Substitutions in a nanobody directed at PqqD

The target was coenzyme PQQ synthesis protein D (PqqD) from Albimonas.

Target sequence: MKSTDLLSRREGVLEARVSDDELVLLGPESEEYFGLDAIASDVWERLESPMTLGALIDALAADYDAPAERIEADLTPAIAALVEGGLLSRAAA

Starting nanobody, numbered sequentially rather than by an antibody scheme: QVQLVESGGGLVQPGRSLRLSCAASGYTFLLKSIAWYRQAPGKQRELVASISLFSGADYADSVKGRFTISRDNGKNTVYLQMNSLKPEDTAVYYCNVKGTEYWGQGTQVTVSS

Co-folded model of the target and the binder:
């Protein structure tokens, strides 16, 4: 996955806000719910409009007290899981 | 139906190690903060360790340097490695998806000579 990859939400994802700190997603092709805490929910909310992976990392690094390297290391497998689960799509730029 | 299952508890001598596991079904918790709590008889449940996105691991002072929380993304499983166990660590250990009502049934850890 490259920083220039464009990330966007898939169509047909069901959302349910369980609390201020939990968003639950269910993809149209998935039998498993994806639970997002407040930080992961912020990531999902930022992707209301398509963003490149690099732009997403930069935006999160500006808002969170964490090194960009840690954000990238944690975010990359999380994004991959959301793509595999049918919640996000990824397009090479 | 969300289910969390703890395992790996047992009876061990002081100074020994145990590795607890928390596996989830019906719920992918890769994107959640996961915590281990423990409760000794007659005491309140206390936070032992947590692991979260971006923030990494956090530990209670009483277990720092002895316990390690980790996550296996491929198995939807969180672990608690408990080294240098003490009698004071005797408790039922629970995993919890933070901010939710999802709790496991608990696994007993007993440290006794």
């Amino acid at each position: 996955m490259k920083s220039t990859d464009l990330l966007s939400r898939r169509e047909g994802v069901l959302e349910a806000r369980v609390s201020d700190d939990e968003l639950v997603l269910l993809g149209p092709e998935s039998e498993e719910y994806f639970g997002l805490d407040a930080i992961a929910s912020d990531v999902w909310e930022r992707l209301e409009s398509p963003m490149t992976l690099g732009a997403l990392i930069d935006a999160l690094a500006a808002d969170y007290d964490a090194p960009a390297e840690r954000i990238e290391a944690d975010l990359t497998p999380a994004i991959a899981a959301l793509v595999e689960g049918g919640l996000l799509s990824r397009a090479a730029a | 139906q969300v289910q969390l299952v703890e395992s790996g508890g047992g009876l061990v001598q002081p100074g020994r190690s145990l590795r607890l596991s928390c596996a989830a079904s019906g719920y992918t918790f890769l994107l959640k903060s996961i915590a281990w709590y423990r409760q000794a008889p007659g005491k309140q449940r206390e936070l032992v360790a947590s692991i979260s996105l971006f923030s990494g691991a956090d530990y209670a002072d009483s277990v720092k340097g002895r316990f390690t929380i980790s996550r296996d993304n491929g198995k939807n499983t969180v672990y608690l490695q408990m080294n240098s166990l003490k009698p004071e660590d005797t408790a039922v250990y629970y995993c919890n998806v933070k901010g939710t009502e999802y709790w496991g049934q608990g696994t007993q850890v007993t440290v006794s000579s």

Nothing was measured in the laboratory; all structures and effects on binding are computed predictions.

Variant 1. T28I+S33T+L53F was applied to the starting nanobody, the first incumbent. In CDR1, T28 lay against target F34 and S33 hydrogen-bonded to target D37; in CDR2, L53 touched target A40 and D74. Predicted binding was stronger, and the variant became the incumbent. I28 kept the backbone bonds to target Y33 and G35 while covering E32, Y33 and F34, and F53 met target I39, A40 and A78. The added nonpolar contact may have outweighed the hydrogen bonds lost at position 33.

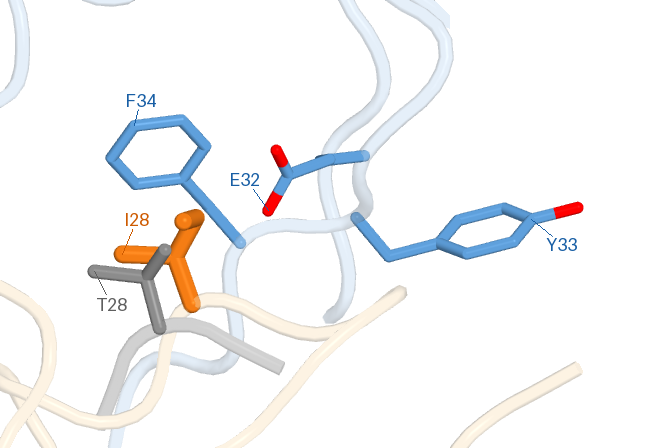
T28I beside target E32, Y33 and F34, with the old side chain gray, the new one orange and target residues blue. The close-ups each come from a single predicted structure, whose polar contacts are dashed; the text follows the consensus of the predictions, so the two can differ.

Variant 2. S52R+F53M changed a serine with no stable contact and the ring resting on target I39, A40 and A78. The pair was expected to enhance affinity and was retained. R52 reached target I39, M53 touched target I39, A40 and D74, and binder T33 formed hydrogen bonds to target D37, although binder Y27 lost its bond to E22. Flexible methionine may have let the loops settle closer to D37.

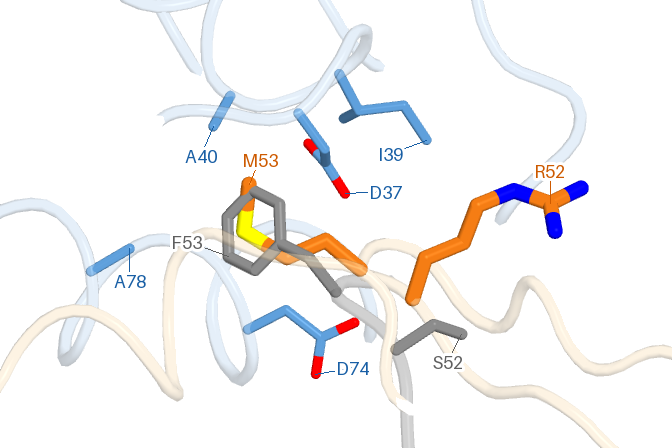
S52R+F53M near target D37, I39, A40, D74 and A78.

Variant 3. K32R+S55E replaced a lysine salt-bridged to target E22 and a serine hydrogen-bonded to target R70. Predicted binding was essentially unchanged, so the incumbent stood. R32 preserved the bridge and added contact with target L36, while E55 lay against target Y64 instead of bonding to R70. Small gains and losses may have cancelled.

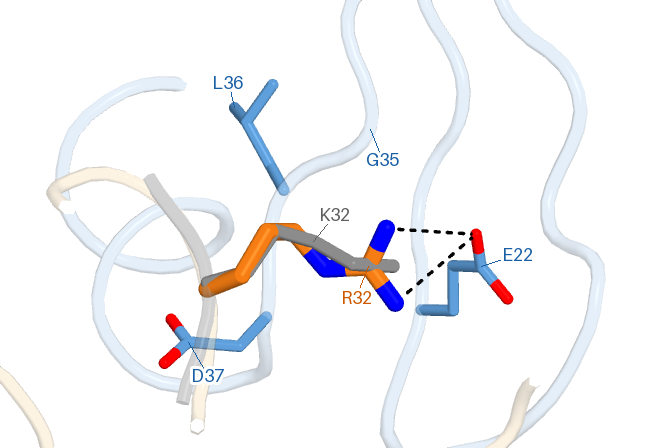
K32R near target E22, G35, L36 and D37.

Variant 4. Y27L+M53R altered the residues touching target F34 and target I39, A40 and D74, respectively. Predicted binding was much weaker, and the pair was discarded. No reliable complex was obtained. A charge at position 53 plausibly suited the nonpolar I39 and A40 surface poorly, though removing the ring at 27 could also have mattered.

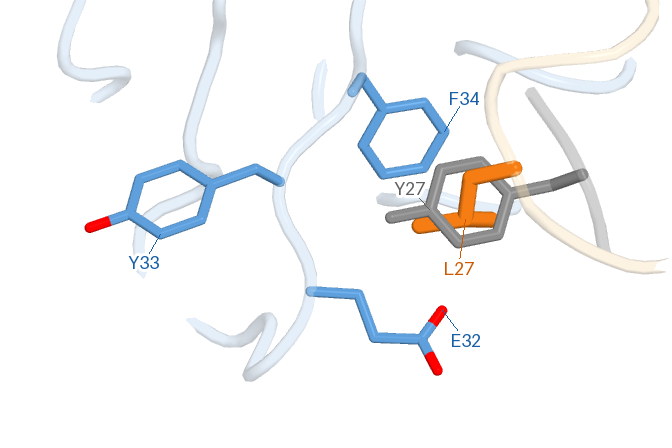
Y27L overlaid on the incumbent's pose, near target E32, Y33 and F34.

Variant 5. In L30V+K32R, the original leucine touched target P77 and the lysine paired with target E22. This variant took over as incumbent, with stronger predicted binding. V30 contacted target A78 as well as P77, and R32 kept the salt bridge. Compact valine may have fitted the target helix more closely, but its effect was not isolated.

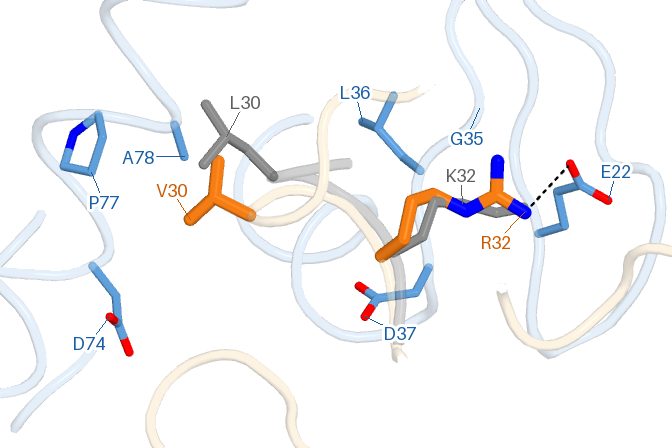
L30V+K32R near target E22, G35, D37, P77 and A78.

Variant 6. T33L+F54Y changed the threonine bonded to target D37 and the phenylalanine lodged among target I39, V43, L60, Y64, I71, D74 and L75. The substitutions were expected to reduce affinity sharply and were dropped. The model found no dependable binding mode. Leucine cannot offer D37 a side-chain hydrogen bond, and tyrosine may have brought an unwelcome hydroxyl into a largely hydrophobic pocket.

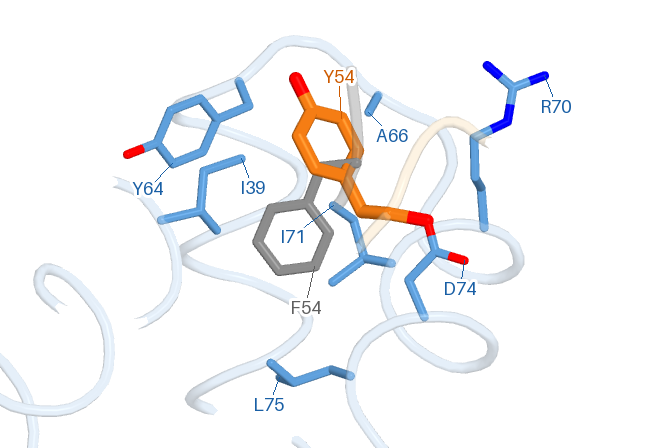
F54Y near target I39, Y64, R70, I71, D74 and L75.

Variant 7. I28S+F54W involved the same pocket phenylalanine and an isoleucine resting on target F34 and A81. The incumbent remained, because predicted binding was weaker. W54 reached target A66 and R70 but lost V43, while S28 only grazed target A81. The larger ring apparently did not make up for the lost nonpolar contact at 28, or itself fitted less well.

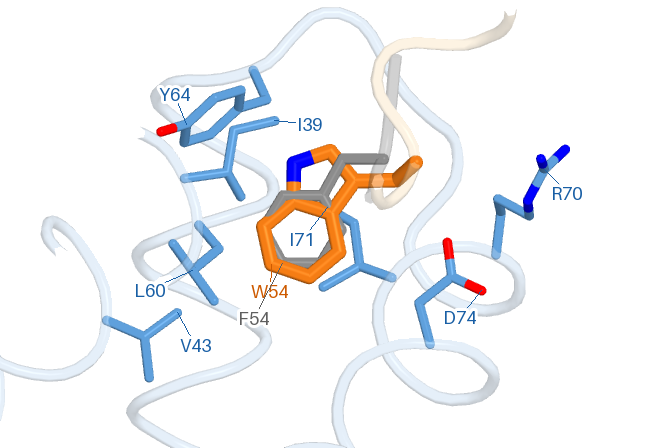
F54W among target I39, V43, L60, Y64, R70, I71 and D74.

Variant 8. F29L+G56F changed two residues without persistent target contacts. Predicted binding strengthened, and both substitutions were carried forward. L29 still made no lasting contact, but F56 lay against target I39, Y64 and D65, and binder S55 gained a backbone hydrogen bond with target D74. Covering this additional surface probably offset contacts lost by binder V30 and L31.

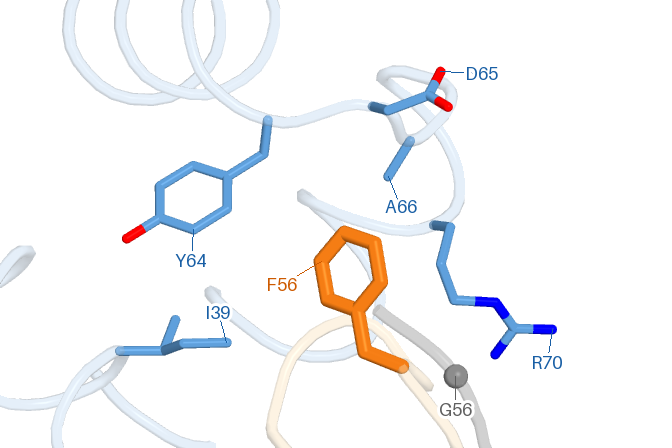
G56F near target I39, Y64, D65, A66 and R70.

Variant 9. L31M+F54R replaced the pocket phenylalanine and a leucine that touched target A78 and bonded backbone to backbone with target D37. With far weaker predicted binding, the variant was set aside. Its placement on the target was uncertain. The cost of burying a charge beside target I39, L60 and I71 was a likely cause, although M31 may have contributed.

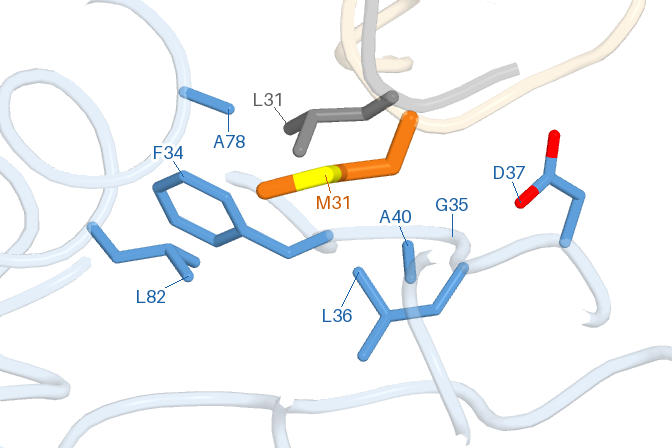
L31M near target F34, L36, D37, A40, A78 and L82.

Variant 10. Before Y27F+F54L+S55Q, Y27 hydrogen-bonded to the backbone of target G35, F54 occupied the pocket, and S55 contacted target R70 and D74. The combination was expected to enhance affinity and became the incumbent. F27 had no stable contact. L54 stayed against target I39, Y64 and I71, with backbone hydrogen bonds involving R70 and D74, and Q55 lay along those last two residues. Binder M53 gained a backbone bond with target D37, suggesting that the smaller leucine let CDR2 seat better.

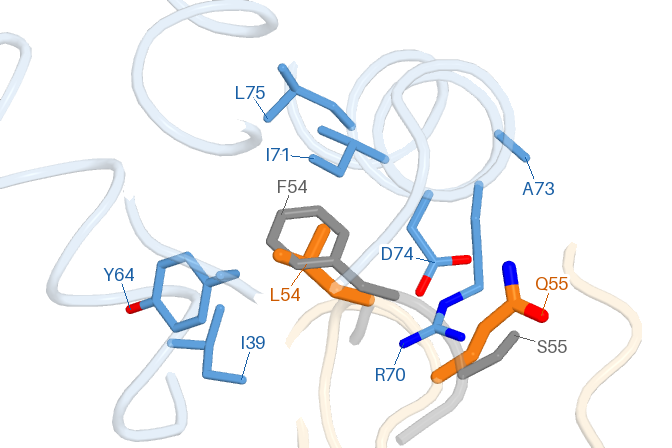
F54L+S55Q near target I39, Y64, R70, I71 and D74.

Variant 11. M53Y+L54D changed the methionine lying on target I39, A40, V43 and L75, together with the pocket leucine. Predicted binding was far weaker, and neither substitution was kept. No credible pose emerged. Aspartate would have placed a negative charge in nonpolar surroundings near target D74, and tyrosine may have been too rigid to replace methionine.

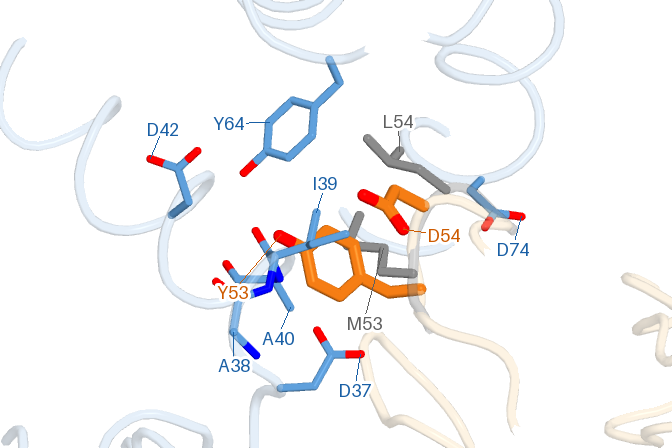
M53Y+L54D overlaid on the incumbent's pose, near target D37, I39, A40, Y64 and D74.

Variant 12. I28P+L31E+R52M altered contacts with target F34 and A81 (position 28), D37, A40 and A78 (31), and I39 (52). A large reduction in affinity was predicted, leaving the incumbent in place. P28 touched only target A81, E31 lay against target F34, L36 and A40, and M52 spread over target D37, A38 and I39. Binder T33 lost its bonds to D37, and binder K98 replaced R32 as the partner of target E22. A carboxylate on nonpolar surface and a loop-constraining proline could each have disturbed CDR1.

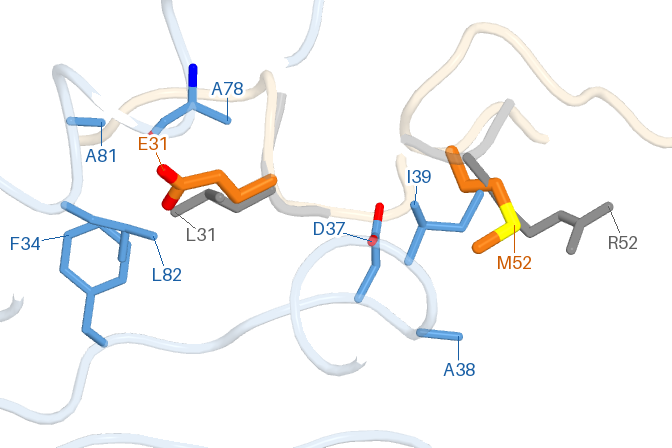
L31E+R52M near target F34, D37, A38, I39 and A78.

Variant 13. R32H+L54Y+F56L replaced the arginine paired with target E22, the pocket leucine, and the ring on target I39, Y64 and D65. Predicted binding weakened, so the variant was not adopted. H32 hydrogen-bonded to the backbone of target G35 but formed no salt bridge, Y54 stayed in the pocket without the bond to target R70, and L56 made only glancing contact. Any of these losses could have been responsible.

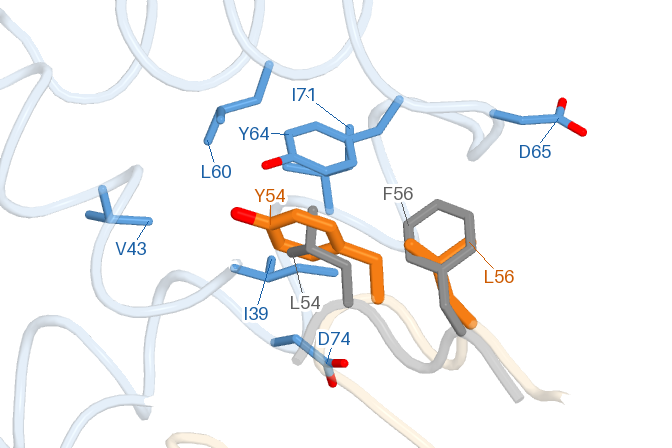
L54Y+F56L near target I39, Y64, D65, I71 and D74.

Variant 14. V30I+R32Q+L54S changed the valine on target D74 and A78, the salt-bridging arginine and the pocket leucine. The set was expected to reduce affinity greatly and was rejected. The complex could not be modelled with confidence. Glutamine lacks the charge to pair with target E22, and serine probably left the pocket underfilled.

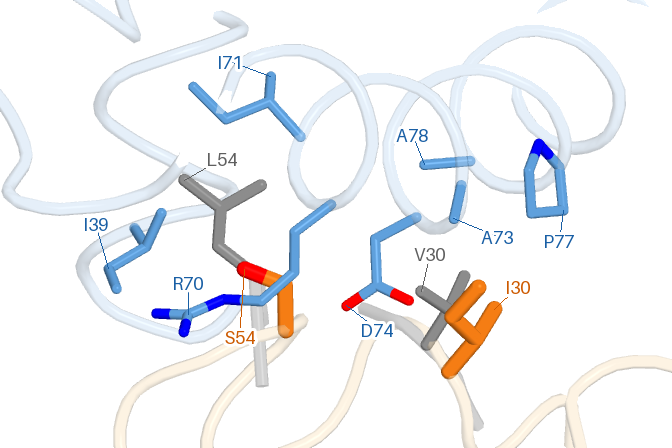
V30I+L54S overlaid on the incumbent's pose, near target I39, I71, D74 and A78.

Variant 15. V30K+L54R put basic side chains in place of the valine on target D74 and A78 and the leucine on target I39, Y64 and I71. The incumbent was kept, as predicted binding was much weaker. No well-defined pose was found. The nearby acidic D74 apparently could not compensate for charges at these nonpolar contacts.

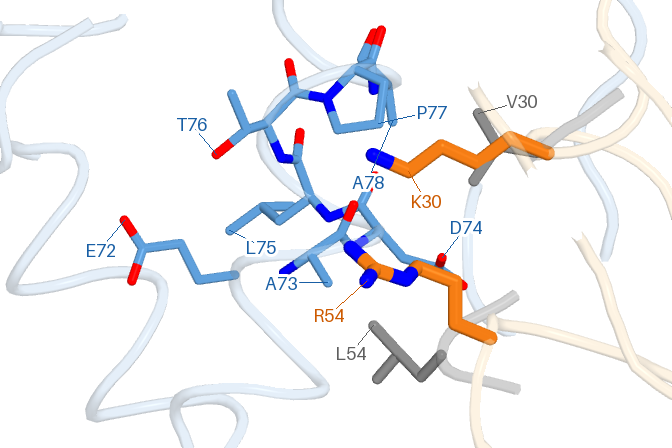
V30K+L54R overlaid on the incumbent's pose, near target D74, L75, P77 and A78.

Variant 16. L31I+R32K+M53I made conservative changes to the residue paired with target E22 and the two that flanked target A40 and bonded to D37 through the backbone. Predicted binding was far weaker, and the variant was discarded. It gave no trustworthy pose. Lysine had bridged to E22 in earlier designs, so suspicion fell on the isoleucines, whose branching near the main chain may have hindered the D37 bonds.

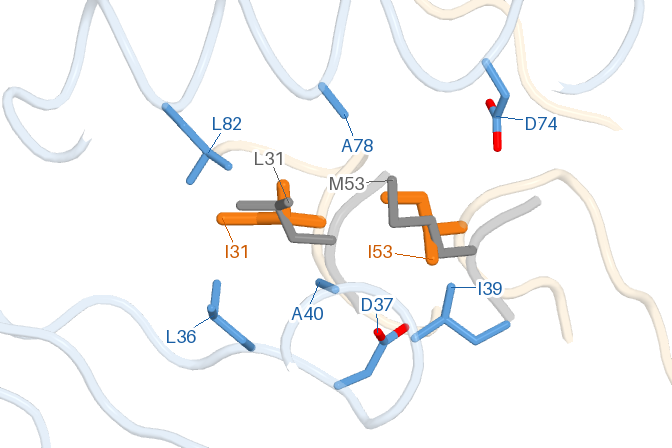
L31I+M53I near target L36, D37, I39, A40 and A78.

Variant 17. R32H+Q55E replaced the partner of target E22 and the glutamine lying on target R70 and D74. The pair was expected to reduce affinity and was not retained. H32 again traded the salt bridge for a bond to the target G35 backbone. E55 still touched R70 but sat close to the like-charged D74, so both changes probably carried an electrostatic cost.

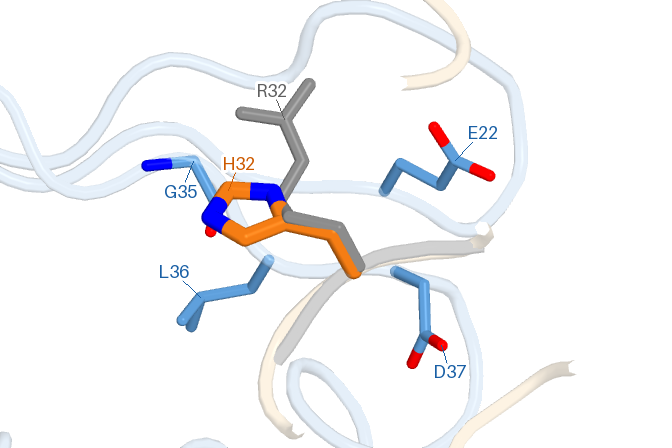
R32H near target E22, G35, L36 and D37.

Variant 18. T33S+L54K+F56Y changed the threonine bonded to target D37, the pocket leucine and the ring on target I39, Y64 and D65. Predicted binding fell steeply, and the incumbent stayed. The binding mode was unresolved. Serine had bonded to D37 in the starting design and tyrosine preserves a ring, leaving lysine in the pocket as the likeliest cause.

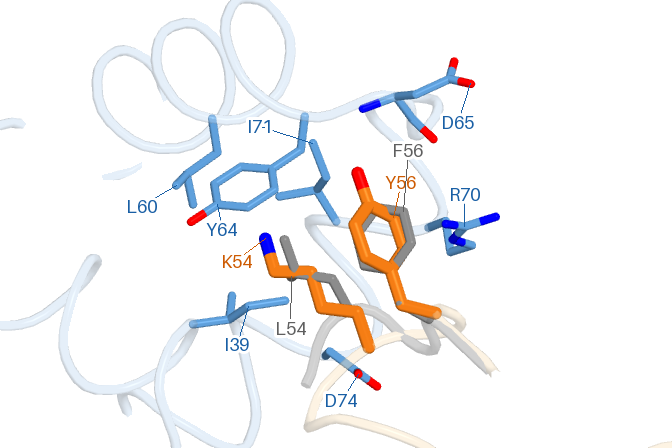
T33S was combined with L54K+F56Y, the two shown overlaid on the incumbent's pose near target I39, Y64, D65, I71 and D74.

The best design was variant 10, which accumulated the changes of variants 1, 2, 5, 8 and 10 and had far stronger predicted binding than the starting nanobody.

Final sequence: QVQLVESGGGLVQPGRSLRLSCAASGFILVLRTIAWYRQAPGKQRELVASIRMLQFADYADSVKGRFTISRDNGKNTVYLQMNSLKPEDTAVYYCNVKGTEYWGQGTQVTVSS

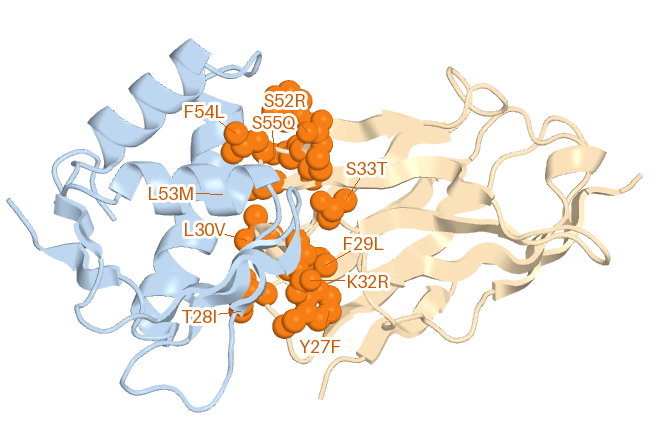
The whole final complex, with the target pale blue, the binder pale orange and side chains differing from the start as orange spheres.

Every variant combined substitutions, so preferences at single positions are inferences. In CDR2, the predictions favored hydrophobic side chains around target I39: flexible methionine at 53, leucine or phenylalanine at 54 in the pocket beside target Y64 and I71, and phenylalanine at 56. Binder R52 also touched I39, and neutral Q55 suited the space by target R70 and D74. Framework residues R71 and N73 gave D74 a salt bridge and a hydrogen bond.

In CDR1, the predictions favored nonpolar I28, V30 and L31 against target F34, A40, A78 and A81, a positive charge at 32 for target E22, and a small hydroxyl side chain at 33 for target D37. They argued most consistently against charged or small polar residues at 54. Charges at 30, 31 or 53, isoleucine at both 31 and 53, and loss of the charge at 32 also accompanied weaker predicted binding.